# Side-chain changes in a minibinder for a periplasmic heavy metal sensor

The target was a bacterial periplasmic heavy metal sensor, possibly a single domain of the full protein. Its binding site lay mostly along helices and mixed hydrophobic patches with polar and charged side chains.

Target sequence: MQQQRTIGLKPEQRTTITRAIQEFQTKVLDLQWQMQDETQRLTELLDKPAVDQTAALAQIDKLLAVERDVKRAHIGLLIQIKNNLTADQQARLRQVSSP

Starting binder, a 93-residue miniprotein: SKLRELLSAPINIIQIYITNGIILLILFGDPEEAKKNVKEGMKEQREFVKKLIKKYGLEDEEDEIMKDVDKYLEEIEKEFDKFIEEIEEEEEQ

Structure prediction before any mutation:
């Protein structure tokens, strides 16, 4: 009944999961810079005295594409973690999350 | 403007590191590793803001900006530490 072995991760599983998290964090940092660049472009369009709505909405679509990429990277990380766990480890996770 | 502020909401580096800290806590059961990940996120968030300050030539305002950033990050760290404390209390029951 030891809490430290609730899931029973092996050292190589810990290393793999940690590496996946670090790679995801690096990717999100790069995407955040893309987001900043696209946000600046939208700001420039909106600061004009007569705002071109077609151009502004197209720029919003670029911002949404970056947000989509962040969400896809996040879900991809969760899938990588899940697929690194054995069926028994996944079952133990469900027990911990259930009242 | 309000529009600029809303569109700057994608500054979410610390939120990513918080989520991953929770993953580390749940999977590894290691509060110190989770806290370390949050502290790394705070460092990355501060560096990102400092680079933005330089990019936009806002160095004259840097002290005021970083004061607000640090206040925000300290609040987040306190909430994360409280979350860990609550989980540790539940384990005692």
């Amino acid at each position: 009944m030891q809490q430290q072995r609730t899931i029973g991760l092996k050292p190589e599983q810990r290393t793999t999961i940690t590496r996946a998290i670090q790679e995801f964090q690096t990717k999100v940092l790069d995407l955040q810079w893309q987001m900043q660049d696209e946000t600046q472009r939208l700001t420039e369009l909106l600061d004009k005295p007569a705002v071109d709505q077609t151009a502004a909405l197209a720029q919003i679509d670029k911002l949404l594409a970056v947000e989509r990429d962040v969400k896809r990277a996040h879900i991809g990380l969760l899938i990588q973690i899940k697929n690194n766990l054995t069926a028994d480890q996944q079952a133990r996770l469900r027990q911990v999350s259930s009242p | 403007s309000k529009l600029r502020e809303l569109l700057s909401a994608p500054i979410n580096i610390i939120q990513i590191y918080i989520t991953n800290g929770i993953i580390l806590l749940i999977l590894f059961g290691d509060p110190e590793e989770a806290k370390k990940n949050v502290k790394e996120g705070m460092k990355e968030q501060r560096e990102f803001v400092k680079k933005l300050i330089k990019k936009y030539g806002l160095e004259d305002e840097e002290d005021e900006i970083m004061k607000d950033v640090d206040k925000y990050l300290e609040e987040i760290e306190k909430e994360f530490d409280k979350f860990i404390e609550e989980i540790e209390e539940e384990e005692e029951q």

At the outset, the binder's second helix lay against the target's stretch from R14 to Q32, while its third helix reached from Q25 to Q40. Each variant was compared with the parent sequence, meaning the best design up to that point. All structures and effects on binding were computed, and none was measured.

## 1. Y17W and F28L

Compared with the parent sequence, the binder carrying Y17W and F28L showed a loss of predicted affinity. In the parent's second helix, Y17 rested on the target's Q25, and F28 on its L9, R14 and I17. The variant could not be placed confidently, so either the bulkier tryptophan or the smaller leucine could have been responsible.

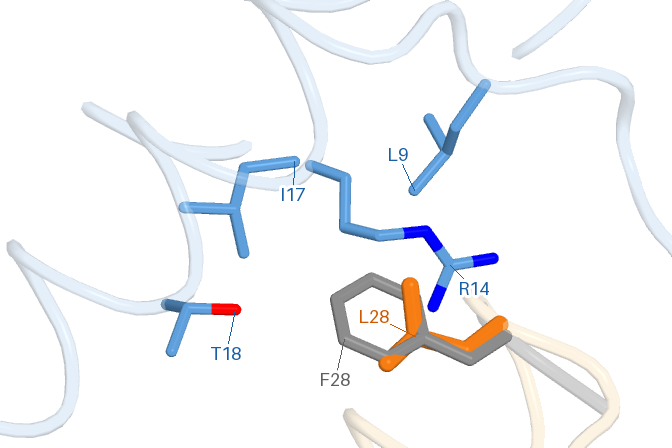
F28L near target L9, R14, I17 and T18, with the old side chain gray, the new one orange and target residues blue. Dashes in these pictures mark polar contacts in a single prediction; the text follows the consensus of the predictions, so the two can differ.

## 2. Y17V and I23F

The Y17V and I23F variant was predicted to lose a great deal of affinity, and its position on the target was uncertain. Valine may have been too short to replace tyrosine against the target's Q25. Binder I23 had only grazed target I21, L78 and I81, but a rigid phenyl ring need not have fitted there.

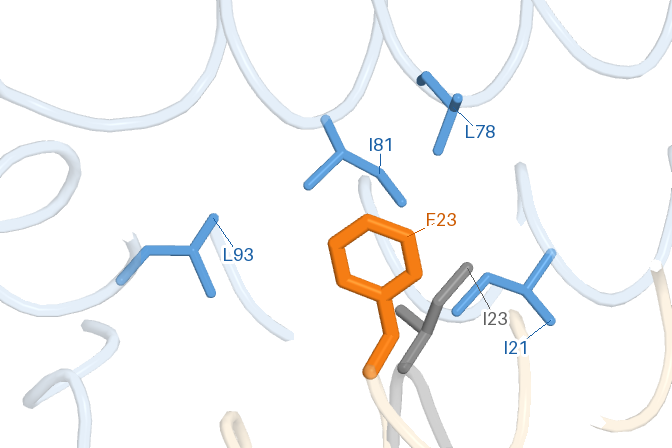
I23F beside target I21, L78, I81 and L93.

## 3. K51I and E91L

K51I with E91L appeared to impair modelled binding severely, leaving no reliable arrangement of the complex. K51, in the binder's third helix, had lain against target W33, while E91, in the fourth, had brushed target Q3. Both substitutions replaced a charge with a branched hydrocarbon, and their effects could not be separated.

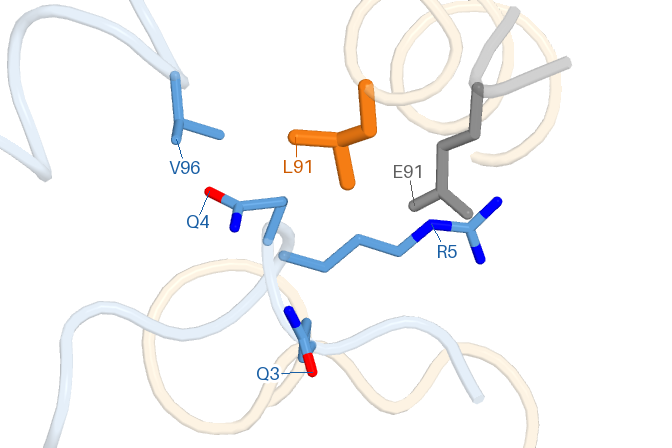
E91L near target Q3, Q4, R5 and V96.

## 4. I13M and I16L

With I13M and I16L, the binder was expected to bind less strongly. Binder position 13 kept the target's Q32 and exchanged L29 for V28. At position 16, isoleucine had packed against target F24 and V28, whereas leucine only skimmed the surface. That looser fit may have outweighed a new hydrogen bond from binder Q45 to target Q32.

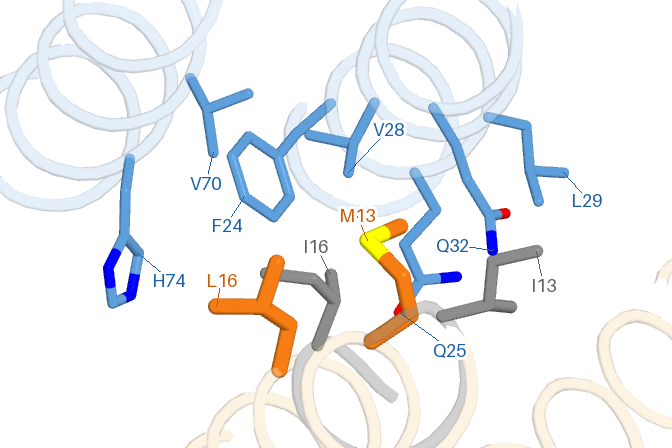
I13M and I16L among target F24, V28, L29, Q32 and neighboring residues.

## 5. F48M and L52M

Relative to the parent sequence, F48M with L52M brought a large drop in predicted affinity. These third-helix neighbors had both covered target W33 and Q36, with F48 also reaching Q32. Flexible methionines may have formed a less well-defined surface, although no dependable model of the complex emerged to show this.

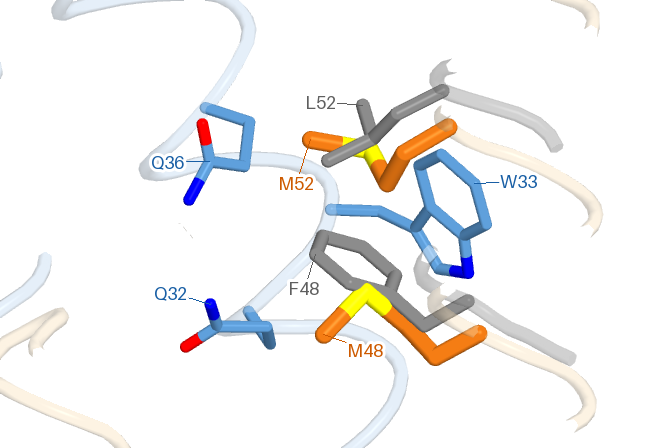
F48M and L52M beside target Q32, W33 and Q36.

## 6. I11V and F48T

The I11V and F48T variant was predicted to lose affinity, and its docking was again uncertain. I11, in a binder loop, had scarcely met target Q32, whereas F48 had packed extensively. Losing the aromatic ring was therefore the likelier cause, consistent with variant 5, though neither variant changed F48 alone.

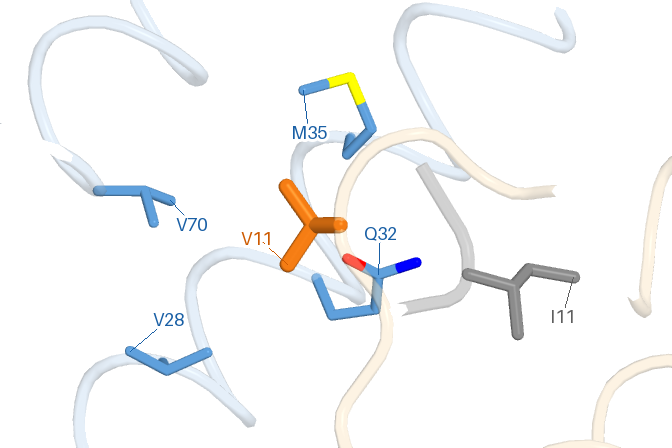
I11V near target V28, Q32, M35 and V70, with the variant laid onto the earlier design's pose.

## 7. I13V and K55R

I13V with K55R appeared to improve modelled binding greatly. The smaller valine preserved the binder's packing on target L29 and Q32. In the third helix, R55 kept lysine's salt bridge to target D37 and added contact with W33, as suits a flat, charged guanidinium group beside an aromatic ring. Binder D30 also gained a salt bridge to target R14. Neither substitution was isolated, and both entered the parent sequence.

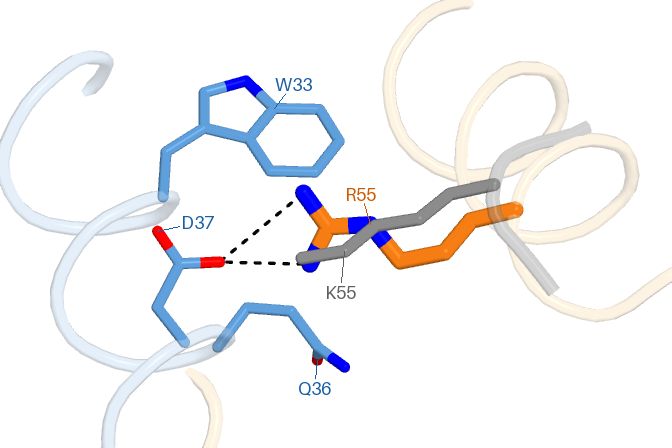
K55R beside target W33, Q36 and D37.

## 8. A9L and L24M

Given A9L and L24M, the binder was expected to bind more strongly, and both were carried forward. Its loop position 9 made no lasting contact before or after, and M24 lay on target I21 as leucine had. These contacts did not explain the gain. Elsewhere, binder E33 formed a salt bridge with target R14 and binder Q45 a hydrogen bond with Q32, while binder I11 and V13 lost their packing on Q32 and L29, respectively.

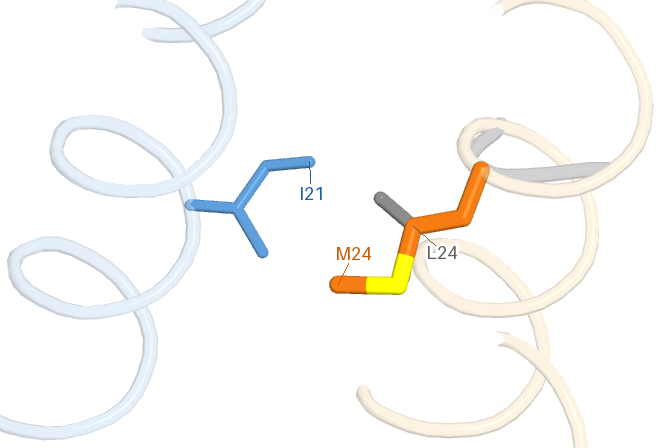
L24M against target I21.

## 9. I16Y and T19E

Compared with the parent sequence, the binder carrying I16Y and T19E gained predicted affinity. In its second helix, Y16 kept target F24, gave up V28 and reached V70 and H74, plausibly helped by its long, flat ring. T19 had made no consistent contact, but E19 packed against target H74 and hydrogen-bonded to it. Binder I23 also settled on target I81, while binder N20 lost its packing on Q25. Both substitutions were retained.

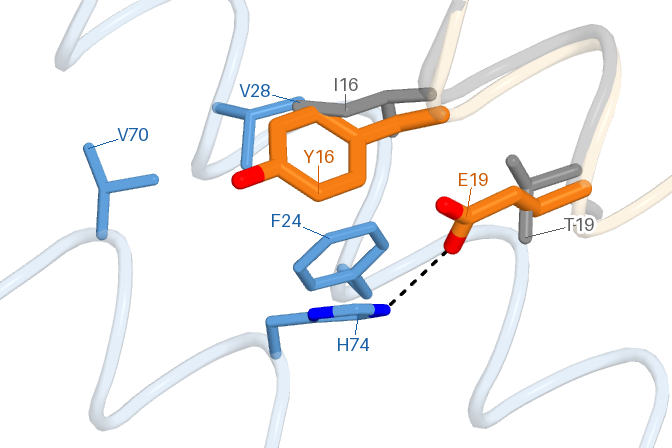
I16Y and T19E near target F24, V28, V70 and H74.

## 10. Y17E and L25D

The Y17E and L25D variant was predicted to lose much of its affinity and could not be positioned with confidence. It removed the binder's tyrosine from target Q25 and put a charge at position 25, where leucine had just grazed target R5. Tryptophan, valine and glutamate at position 17 had all accompanied losses, suggesting a preference for tyrosine, although each came with a second substitution.

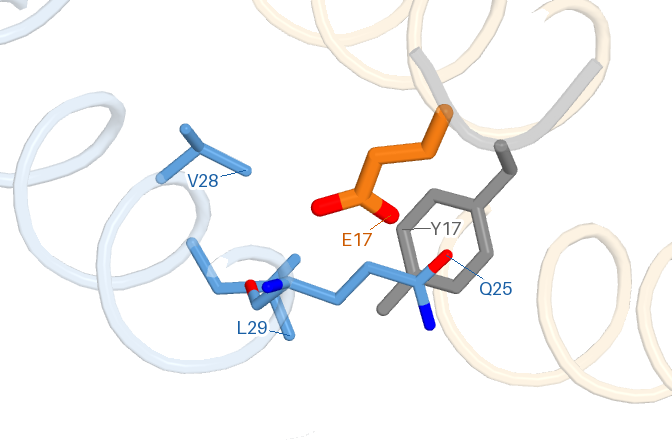
Y17E near target Q25, V28 and L29, with the variant laid onto the earlier design's pose.

## 11. E33D and K51Y

E33D with K51Y appeared to impair modelled binding. The binder's shorter D33 still formed a salt bridge with target R14, and Y51 still met target W33. However, binder L52 and R55 both lost contact with that tryptophan. The new ring may have gained its place at its neighbors' expense.

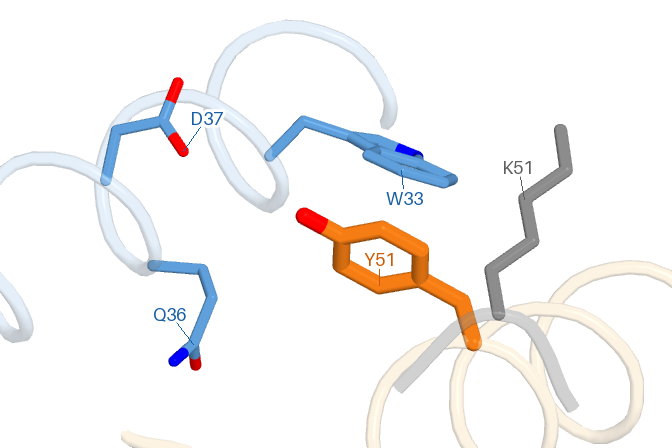
K51Y beside target W33, Q36 and D37.

## 12. G29A and K51R

With G29A and K51R, the binder was expected to bind about as strongly, so the parent sequence stayed. Its loop position 29 still only brushed target T6, and R51 packed on W33 as lysine had. Binder L27 lost target I7 and I17, and binder E91 its packing on R5, without evident cost. Set beside the isoleucine and tyrosine variants, this suggested that position 51 suited a long, positive side chain.

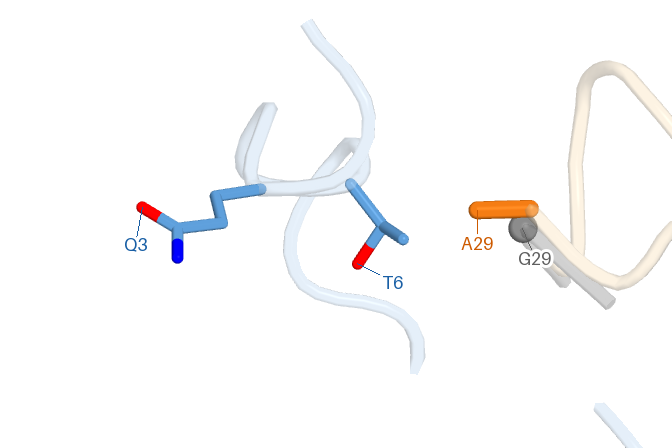
G29A near target Q3 and T6.

## 13. Y56T and E92I

Against the parent sequence, Y56T with E92I showed essentially no change in predicted affinity and was not kept. Binder Y56 had hydrogen-bonded to target Q36 and Q40 and packed on Q40, while the short threonine made no persistent contact. Position 92 stayed clear of the target either way. Binder L52 also lost its packing on W33, and E91 its salt bridge to target R5. The contacts did not explain why so much loss was tolerated.

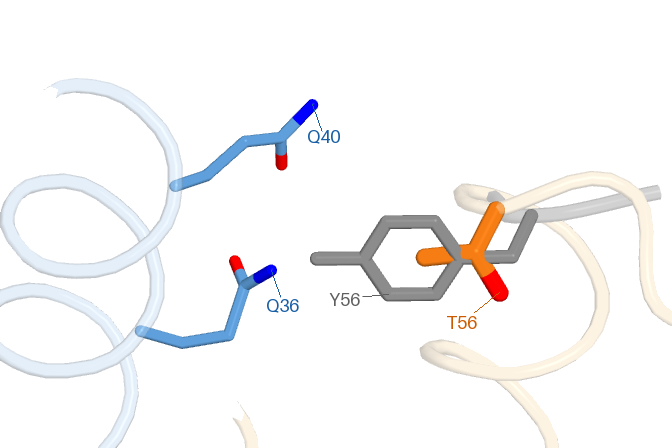
Y56T near target Q36 and Q40.

## 14. V13W and L27A

The V13W and L27A variant was predicted to lose affinity sharply. Binder W13 added target L31, M35 and V70 to valine's V28 and Q32, but binder P10 lost M35, and I11 lost L31 and M35. Further along the helix, alanine gave up leucine's packing on target I7, I17 and L93, though binder I26 picked up L93. Crowding at one end and underfilling at the other were both plausible causes.

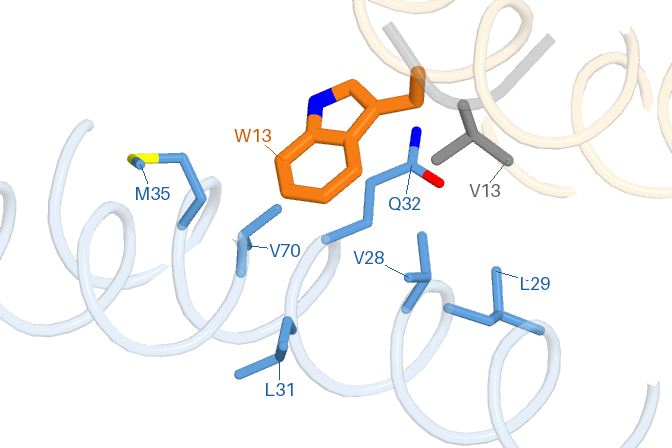
V13W among target V28, L29, L31, Q32, M35 and V70.

## 15. I11W and E19A

I11W with E19A appeared to have little effect on modelled binding, and the parent sequence remained. Binder I11 had by then packed on target L31, M35 and V70, but tryptophan found no stable contact. A19 lost glutamate's interactions with target H74, while binder L9 gained contact with Q36. The E19 hydrogen bond thus seemed dispensable, hinting that Y16 had mattered more in variant 9.

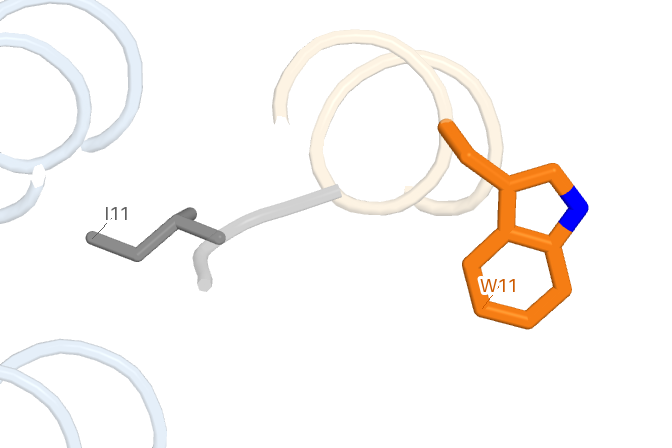
I11W, with the old binder laid onto the new pose and no target residue close enough to be drawn.

## 16. L52T and E92L

Given L52T and E92L, the binder was expected to bind about as strongly, and neither was adopted. Binder T52 traded leucine's packing on target W33 and Q36 for a hydrogen bond to Q36, which may have compensated. Position 92 again made no regular contact. Binder R55 lost W33, and L27 lost target I7 and I17. This tolerance at position 52 pointed toward F48M in variant 5, without proving it responsible.

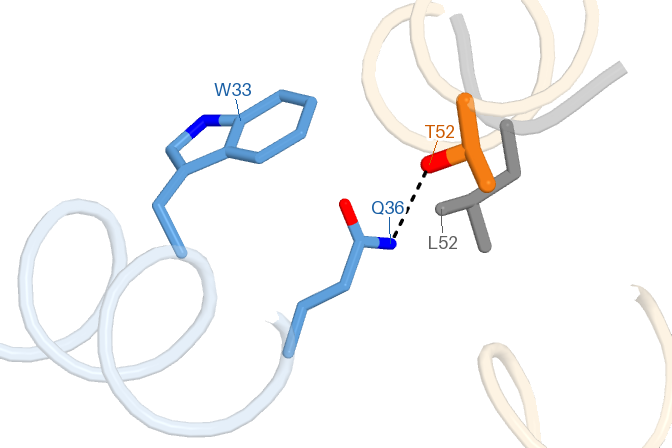
L52T beside target W33 and Q36.

## The resulting design and the target's preferences

The best design came from variant 9 and carried A9L, I13V, I16Y, T19E, L24M and K55R. It was predicted to bind far better than the starting binder, with a confidently modelled interface.

Final sequence: SKLRELLSLPINVIQYYIENGIIMLILFGDPEEAKKNVKEGMKEQREFVKKLIKRYGLEDEEDEIMKDVDKYLEEIEKEFDKFIEEIEEEEEQ

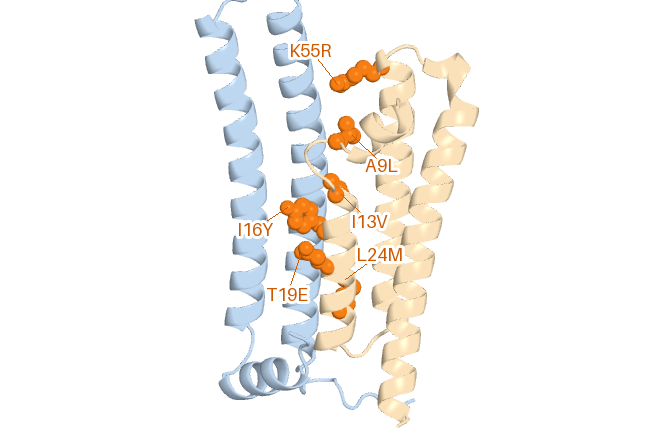
The whole final complex, with the target pale blue, the binder pale orange and side chains that differ from the start shown as orange spheres.

Because substitutions came in pairs, preferences at single positions remained inferences. Along the binder's second helix, the predictions favored compact valine at 13 against target V28 and Q32, tyrosine at 16 against F24, V70 and H74, and tyrosine at 17 against Q25. Hydrophobic M24, L27 and F28 covered the target's I21, I17 and nearby residues, while acidic binder D30 and E33 paired with target R14.

Along the third helix, the predictions favored aromatic F48 against target Q32 and W33, lysine or arginine at 51 beside W33, and arginine at 55 reaching both W33 and D37. Binder positions 11, 19, 52, 56 and 92 were more forgiving. The predictions argued against replacing binder Y17 or F48, shrinking L27 or F28, and placing bulky rings at 13, 23 or 51, particularly where a new side chain took over its neighbors' contacts.